Engineer: Here are the target, a DUF3343 domain-containing protein from an unclassified Clostridium, and a 93-residue minibinder.

Target: MEQVRHYVLFPSHTEGMKLEGLLKKGKIKYTIVPTPRELSASCGISIMYDIQDEEKIKCIINNNSVNTLGLHSVNKKITNPYLG

Starting design: GTYTITVEPWIDDDGNHLVNITLHDEDDGIWYNFSVFLTPDEGGNPDVLLAFIDDPENYSSRSARAFVSDDDSREVLLENRDEIRAAFLESIQ

A model of the two together, with the target as the first chain:
């Protein structure tokens, strides 16, 4: 099913791990996913998040000086490979 | 804690195959996420993920790779293996 999905990109695995820890501490739902191919980045993983948390995530990034490559929204198609 | 557990297998239009395992601790509100990245030649076999769930310390990094950030996240995974297995099996029914 095609849906708009929201991602934080980062320049390195180290910055991604830093953001993950801060999101966990902030009790924010997050998902570690491959970086969408449309979004060029040096790191192959990204953090997918729910749009309702976007403003909280921006605050966390700014308040903790996390080095990111920005927040991006992409239309993605995903399926469950085990259901056929 | 008391956990709400979700297991979501997915493949995207870039060909990536993941199983996202999410636990929400209902007592303190903390989210734990374990993303298991599967290779194309092994990921279609659900036994690959089941083997990871049963022994996450010994899974091969070539065929399945999990992003586990710290010891607490690892302990939550180990503590809830039976429930995670059940959620995965339900997700593929």
């Amino acid at each position: 099913m095609e849906q708009v999905r929201h991602y934080v990109l980062f320049p390195s695995h180290t910055e991604g791990m830093k953001l993950e820890g801060l999101l966990k501490k902030g009790k924010i739902k997050y998902t570690i996913v491959p970086t969408p191919r449309e979004l060029s980045a040096s790191c192959g993983i990204s953090i997918m998040y729910d749009i309702q948390d976007e403003e909280k995530i921006k605050c966390i990034i700014n308040n903790n000086s996390v080095n990111t490559l920005g927040l991006h929204s992409v239309n993605k198609k995903i399926t469950n490979p085990y259901l056929g | 804690g008391t956990y709400t557990i979700t297991v979501e297998p997915w493949i995207d239009d870039d060909g990536n195959h993941l199983v996202n395992i999410t636990l929400h601790d209902e007592d303190d509100g903390i989210w734990y996420n374990f993303s298991v990245f599967l290779t194309p030649d092994e990921g279609g076999n659900p036994d690959v993920l089941l083997a990871f769930i049963d022994d996450p310390e010994n899974y091969s990094s070539r065929s399945a790779r999990a992003f586990v950030s710290d010891d607490d996240s690892r302990e939550v995974l180990l503590e809830n293996r039976d429930e995670i297995r059940a959620a995965f099996l339900e997700s593929i029914q």

How does the binder sit?

Analyst: All structures and binding effects here are predictions; none is measured. The binder's third strand, from Trp31 to Phe37, runs along target residues 27 to 34. Its first strand and following acidic loop meet target Lys76 to Pro81, and several binder residues surround target Tyr82. This design is our first reference, the best so far, against which mutations are judged.

Engineer: The first round pairs D14H with I92W. What happens?

Analyst: Binder loop residue Asp14 contacts target Arg37 and forms a salt bridge with target Lys76, while Ile92, in the second helix, rests on target Tyr82. The pair is predicted to be severely damaging. Neither replacement keeps a steady contact, and binder Asp13 loses target Lys77. The missing charge may matter, but either mutation could be responsible.

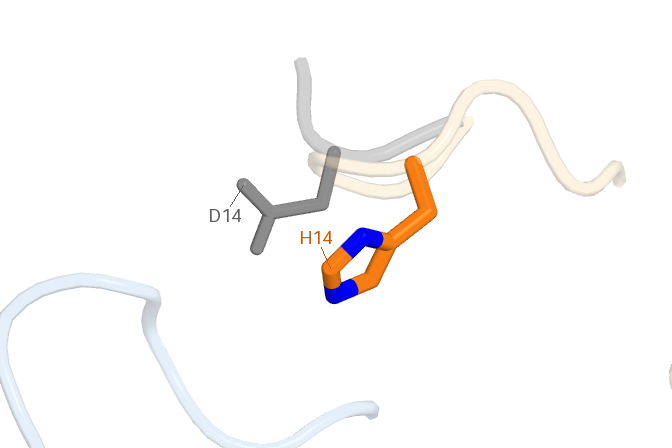
D14H, with the old binder overlaid on the new pose, shows the old side chain in gray and the new in orange, with no target residue (blue in these close-ups) near enough to draw. The close-ups each come from a single predicted structure, whose polar contacts are dashed; the text follows the consensus of the predictions, so the two can differ.

Engineer: What about N33I with I92F?

Analyst: Binder Asn33, on the third strand, touches target Tyr30 and Thr31 and hydrogen-bonds to the target's Ile32 backbone; Ile92 lies against target Tyr82. These are expected to hurt badly. No reliable binding arrangement emerges. Isoleucine cannot make the side-chain hydrogen bond, though the blame cannot be divided.

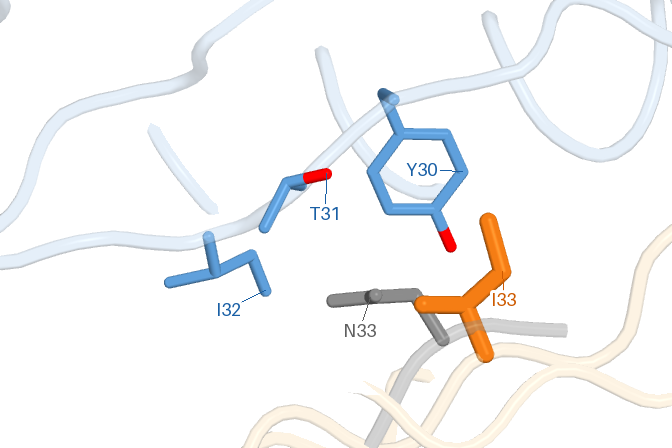
N33I is shown with target Tyr30, Thr31 and Ile32.

Engineer: And W31D with S73P?

Analyst: Binder Trp31, on the same strand, covers target Lys27, Ile28 and Lys29, and helical Ser73 hydrogen-bonds to target Lys24. The combination is computed to be highly unfavorable. Again the binder's placement is uncertain. Aspartate gives up a broad ring, and proline could also disturb the helix.

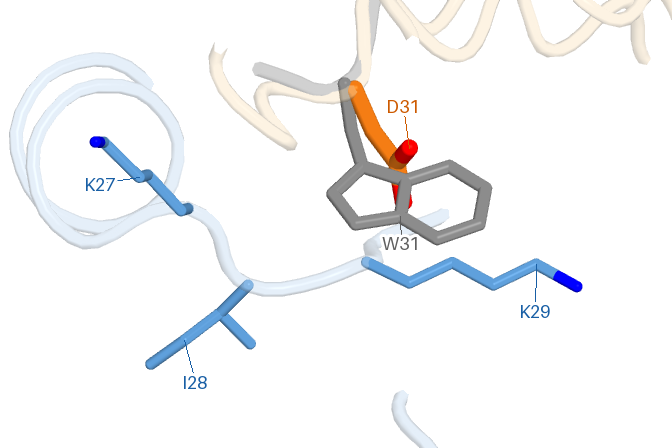
W31D is overlaid on the earlier pose beside target Lys27, Ile28 and Lys29.

Engineer: How does W31Q fare alone?

Analyst: Replacing the ring that spans target residues 27 to 29 is expected to hurt. Glutamine only grazes the target, and binder Asn33 loses its bond to target Ile32. Tryptophan probably steadies this strand by lying against the lysines' long hydrocarbon stems.

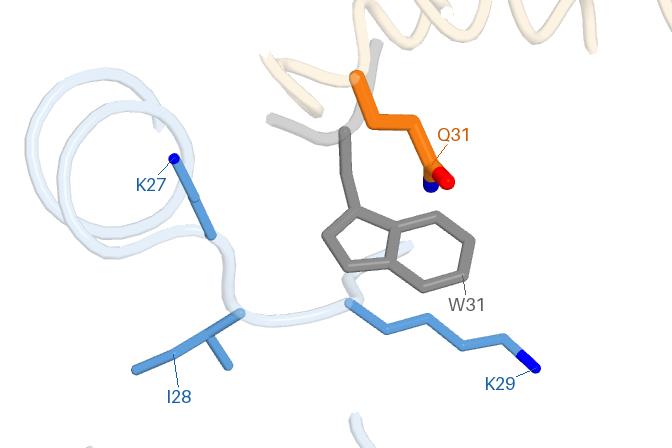
W31Q appears with target Lys27, Ile28 and Lys29.

Engineer: What does N33W do?

Analyst: It replaces the binder asparagine lying along target residues 30 to 32, and is predicted to be damaging. Tryptophan hydrogen-bonds to target Glu20 and Tyr30, but the bond to the target's Ile32 backbone goes, as does binder Asp13's hold on target Lys77. The bulk may shift the whole binder.

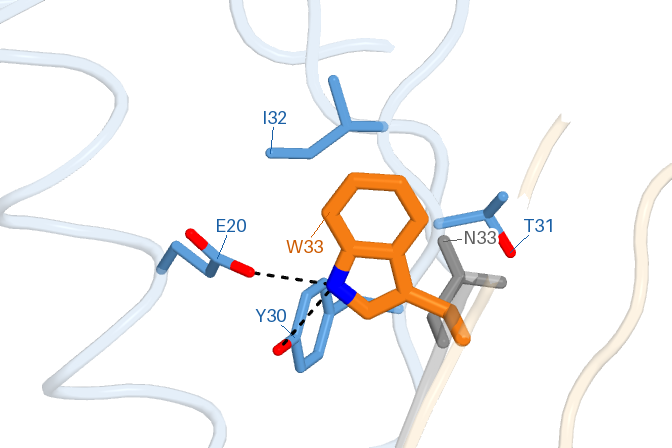
N33W is drawn among target Glu20, Tyr30, Thr31 and Ile32.

Engineer: What about S91A?

Analyst: Binder Ser91, in the second helix, has a backbone hydrogen bond with target Asn80. The mutation is computed to be favorable and enters the reference. Alanine just brushes target Asn80, Tyr82 and Leu83, while binder Asp70 gains a salt bridge with target Lys24. Alanine's preference for helices may contribute.

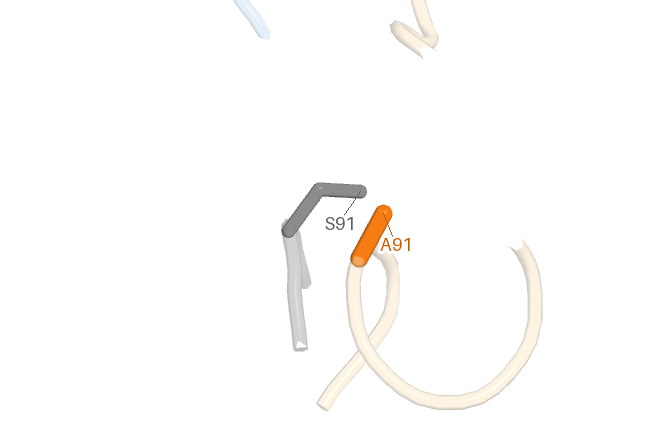
S91A is shown with no target residue near enough to draw.

Engineer: How about D13E with D14A?

Analyst: Both binder aspartates pair with target Lys76; Asp13 also bonds to target Lys77, and Asp14 to target Arg37. Changing both is expected to hurt greatly. Those bonds vanish, and the glutamate sits near the like-charged target Glu38. The loop seems to need precisely placed charges.

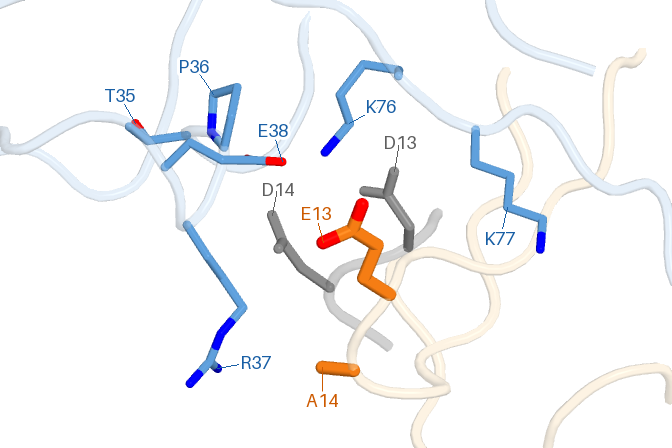
D13E and D14A appear with target Thr35, Pro36, Arg37, Glu38, Lys76 and Lys77.

Engineer: This round has D12W and N45V. How do they do?

Analyst: Binder Asp12, on the first strand, leans on target Lys76, and loop residue Asn45 skims target Tyr82. Together the mutations are predicted to be very damaging. Tryptophan reaches target Tyr7, Val33, Pro34 and Lys76, and valine meets target Tyr82, but binder Trp10 loses target Val33 and binder Asp13 loses its bonds to target Lys77. The new ring may crowd its neighbors.

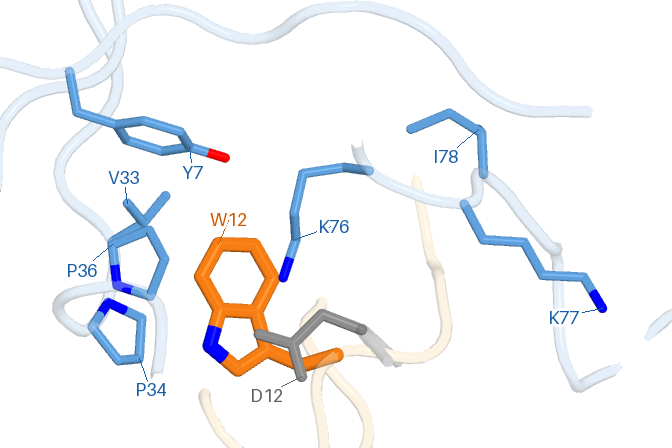
D12W is shown with target Tyr7, Val33, Pro34, Pro36, Lys76, Lys77 and Ile78.

Engineer: And W31D with S69H?

Analyst: Binder Trp31 covers target residues 27 to 29, and loop residue Ser69 hydrogen-bonds to target Glu20. This pair is computed to be unfavorable. Histidine touches target Met17, aspartate hardly reaches the target, and binder Asn33 loses its bond to target Ile32. That echoes W31Q, suggesting the missing ring contributes.

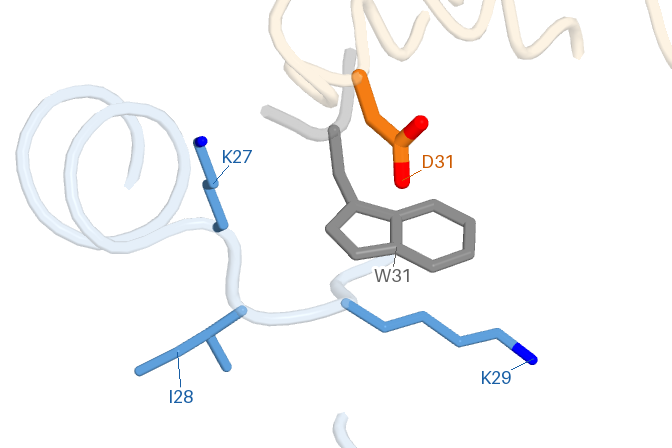
W31D is drawn beside target Lys27, Ile28 and Lys29.

Engineer: What is the prediction for Y32M?

Analyst: Binder Tyr32, on the third strand, rests against target Lys24. Swapping it is expected to hurt. Methionine makes only glancing contact with target Lys24 and Tyr30, so a flat ring may suit this spot better than a flexible chain.

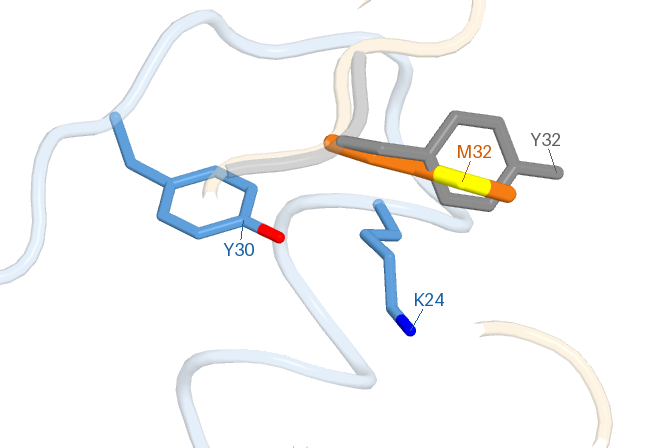
Y32M appears with target Lys24 and Tyr30.

Engineer: What if D12W comes with S35T?

Analyst: Binder Asp12 touches target Lys76, while third-strand Ser35 nestles against target Ile32 and bonds to its backbone. The result is computed to be unfavorable. Threonine keeps that bond, and tryptophan spreads across the target, but binder Trp10 again loses target Val33 and binder Phe37 loses target Ile45. Crowding is plausible, though neither mutation is isolated.

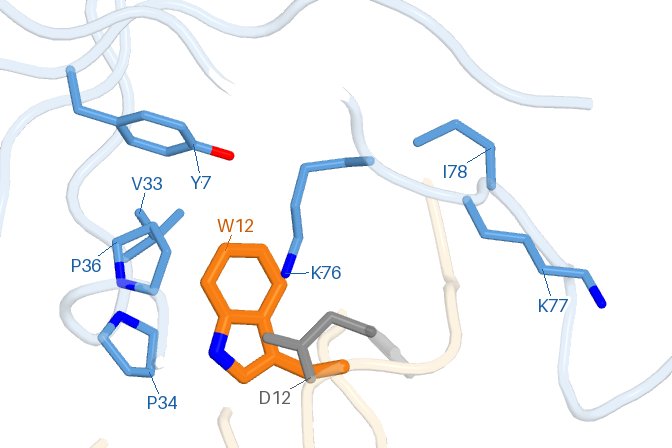
D12W sits among target Tyr7, Val33, Pro34, Pro36, Lys76, Lys77 and Ile78.

Engineer: How does N33W behave with Ala91 in place?

Analyst: Here binder Asn33 touches target Tyr30 and Thr31, bonding to target Tyr30 and Ile32. The mutation is predicted to be strongly damaging. Tryptophan again bonds to target Glu20 and Tyr30, while binder Asp13 loses a bond to target Lys77 and binder Trp10 loses target Val33. Local gains apparently cost contacts farther away.

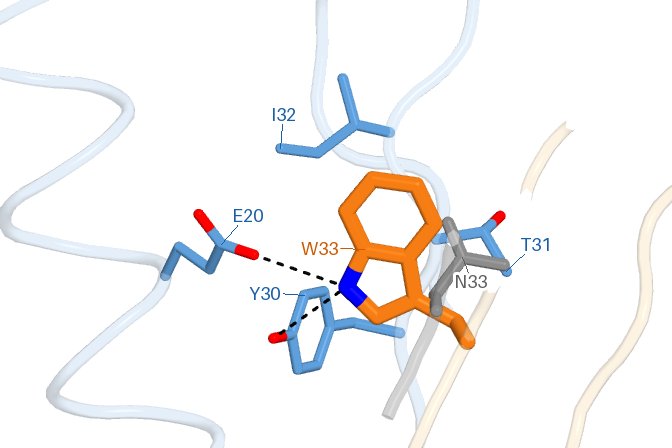
N33W is shown with target Glu20, Tyr30, Thr31 and Ile32.

Engineer: What about I11A with L49V?

Analyst: Binder Ile11, on the first strand, pairs backbone to backbone with target Thr79 and touches target Pro81; Leu49, in the first helix, has no steady contact. These are predicted to be advantageous, and both join the reference. Alanine keeps both interactions, valine grazes target Tyr82, and binder Pro46 and Phe88 settle against that tyrosine. Smaller side chains may let it fit more snugly.

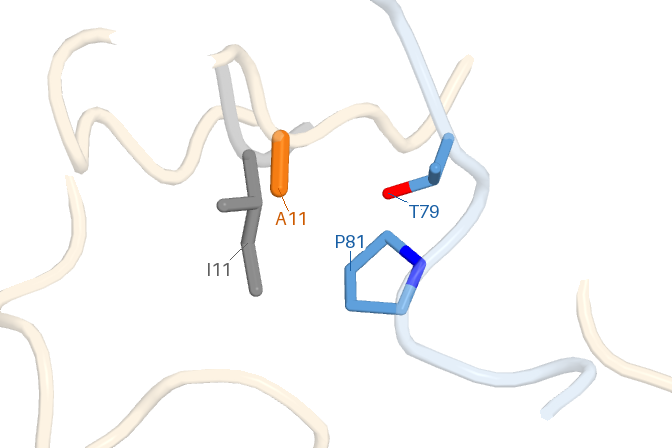
I11A appears with target Thr79 and Pro81.

Engineer: And W31D with S35N?

Analyst: Binder Trp31 lies over target residues 27 to 29, and Ser35 bonds to the target's Ile32 backbone. Substituting both is computed to be very unfavorable. The replacements scarcely touch the target, and binder Asp12 loses a salt bridge with target Lys76. Two footholds on one strand are gone, probably loosening the fit.

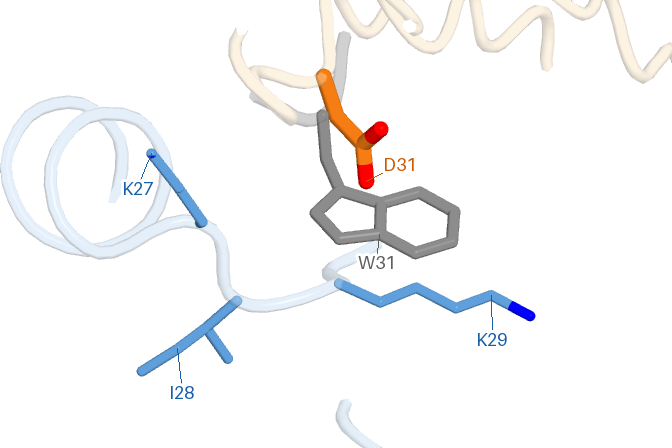
W31D is shown against target Lys27, Ile28 and Lys29.

Engineer: What does L18V do?

Analyst: Binder Leu18, on the second strand, contacts target Pro34. The mutation is predicted to be tolerated, with little difference, so the reference keeps leucine. Valine touches the same proline, suggesting either hydrophobic side chain serves.

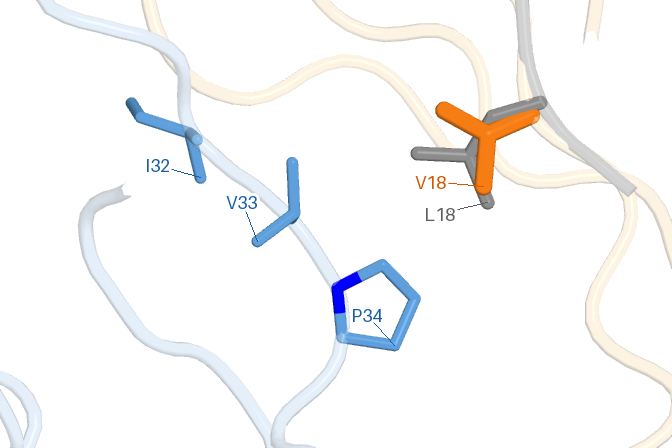
L18V is drawn with target Ile32, Val33 and Pro34.

Engineer: How about D70Q with F88W?

Analyst: Binder loop residue Asp70 forms a salt bridge with target Lys24, and helical Phe88 rests on target Tyr82. The pair is computed to be about neutral and is not kept. The bridge disappears and tryptophan only brushes the tyrosine. New contacts from binder Pro9 and Trp10 may compensate.

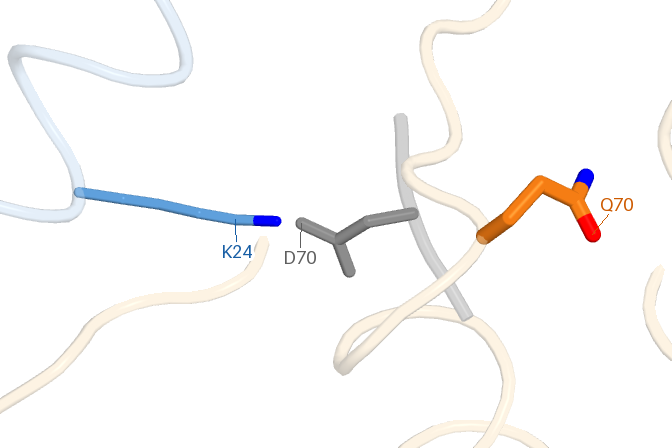
D70Q appears with target Lys24.

Engineer: What about V48P with F67H?

Analyst: Binder Val48, in the first helix, has no steady contact, while fourth-strand Phe67 touches target Met17, Ile32 and Ile45. The two are expected to help and are carried forward. Histidine stays against target Ile32 and hydrogen-bonds to target Glu20, so a polar ring may suit this mixed surface. Proline makes no steady contact but could influence the helix, so the credit is unresolved.

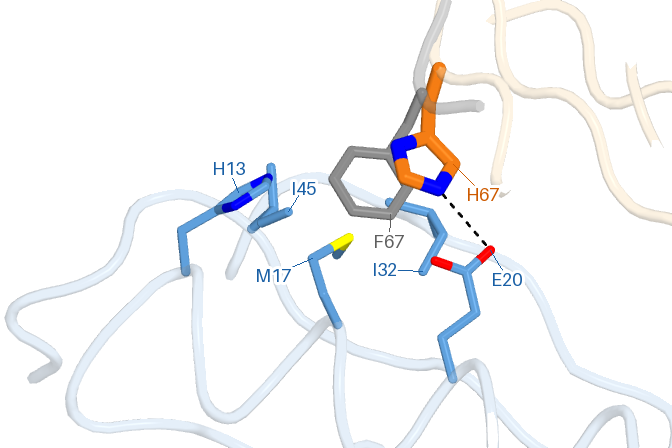
F67H is shown with target His13, Met17, Glu20, Ile32 and Ile45.

Engineer: And N45D with F88I?

Analyst: Binder Asn45 has a backbone hydrogen bond with target Tyr82, which binder Phe88 also touches. The mutations are predicted to be damaging. Aspartate barely reaches the tyrosine and isoleucine loses it, probably weakening the cradle around that ring.

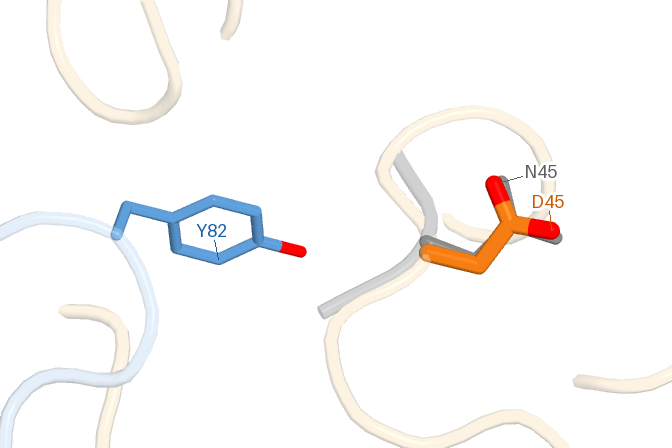
N45D is drawn beside target Tyr82.

Engineer: Which design comes out best?

Analyst: The one carrying I11A, V48P, L49V, F67H and S91A. It is computed to be far more favorable than the start, with a confidently predicted interface.

Final design: GTYTITVEPWADDDGNHLVNITLHDEDDGIWYNFSVFLTPDEGGNPDPVLAFIDDPENYSSRSARAHVSDDDSREVLLENRDEIRAAFLEAIQ

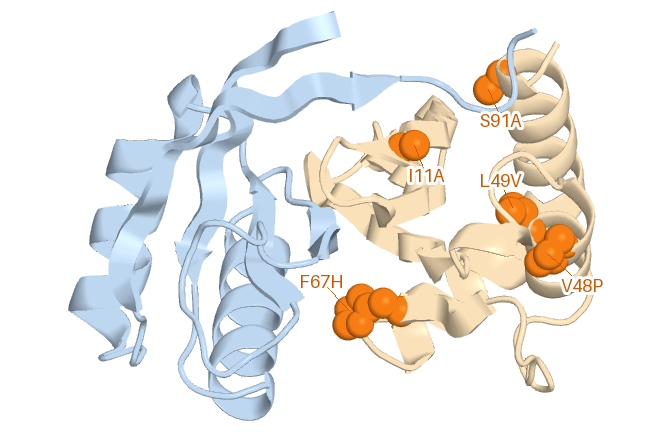
The final complex shows the target in pale blue, the binder in pale orange and the mutated side chains as orange spheres.

Engineer: So what does this target want from a binder?

Analyst: The predictions favor aromatic rings at binder positions 31 and 32, against target residues 27 to 29 and Lys24, and small polar residues at binder positions 33 and 35, along target residues 30 to 32. They favor keeping binder aspartates 12 to 14 beside target Arg37, Lys76 and Lys77, and binder Trp10 and Phe37 on the hydrophobic patch around target Val33.

Binder Asn45, Pro46, Phe88 and Ile92 cradle target Tyr82. Alanine suits binder position 91, while Ala11 and His67 are each favored as part of a pair, with Val49 and Pro48 respectively. The predictions argue against shrinking binder Trp31, disrupting the acidic loop, or putting tryptophan at binder position 33 and probably 12, where extra contacts come at the expense of existing ones.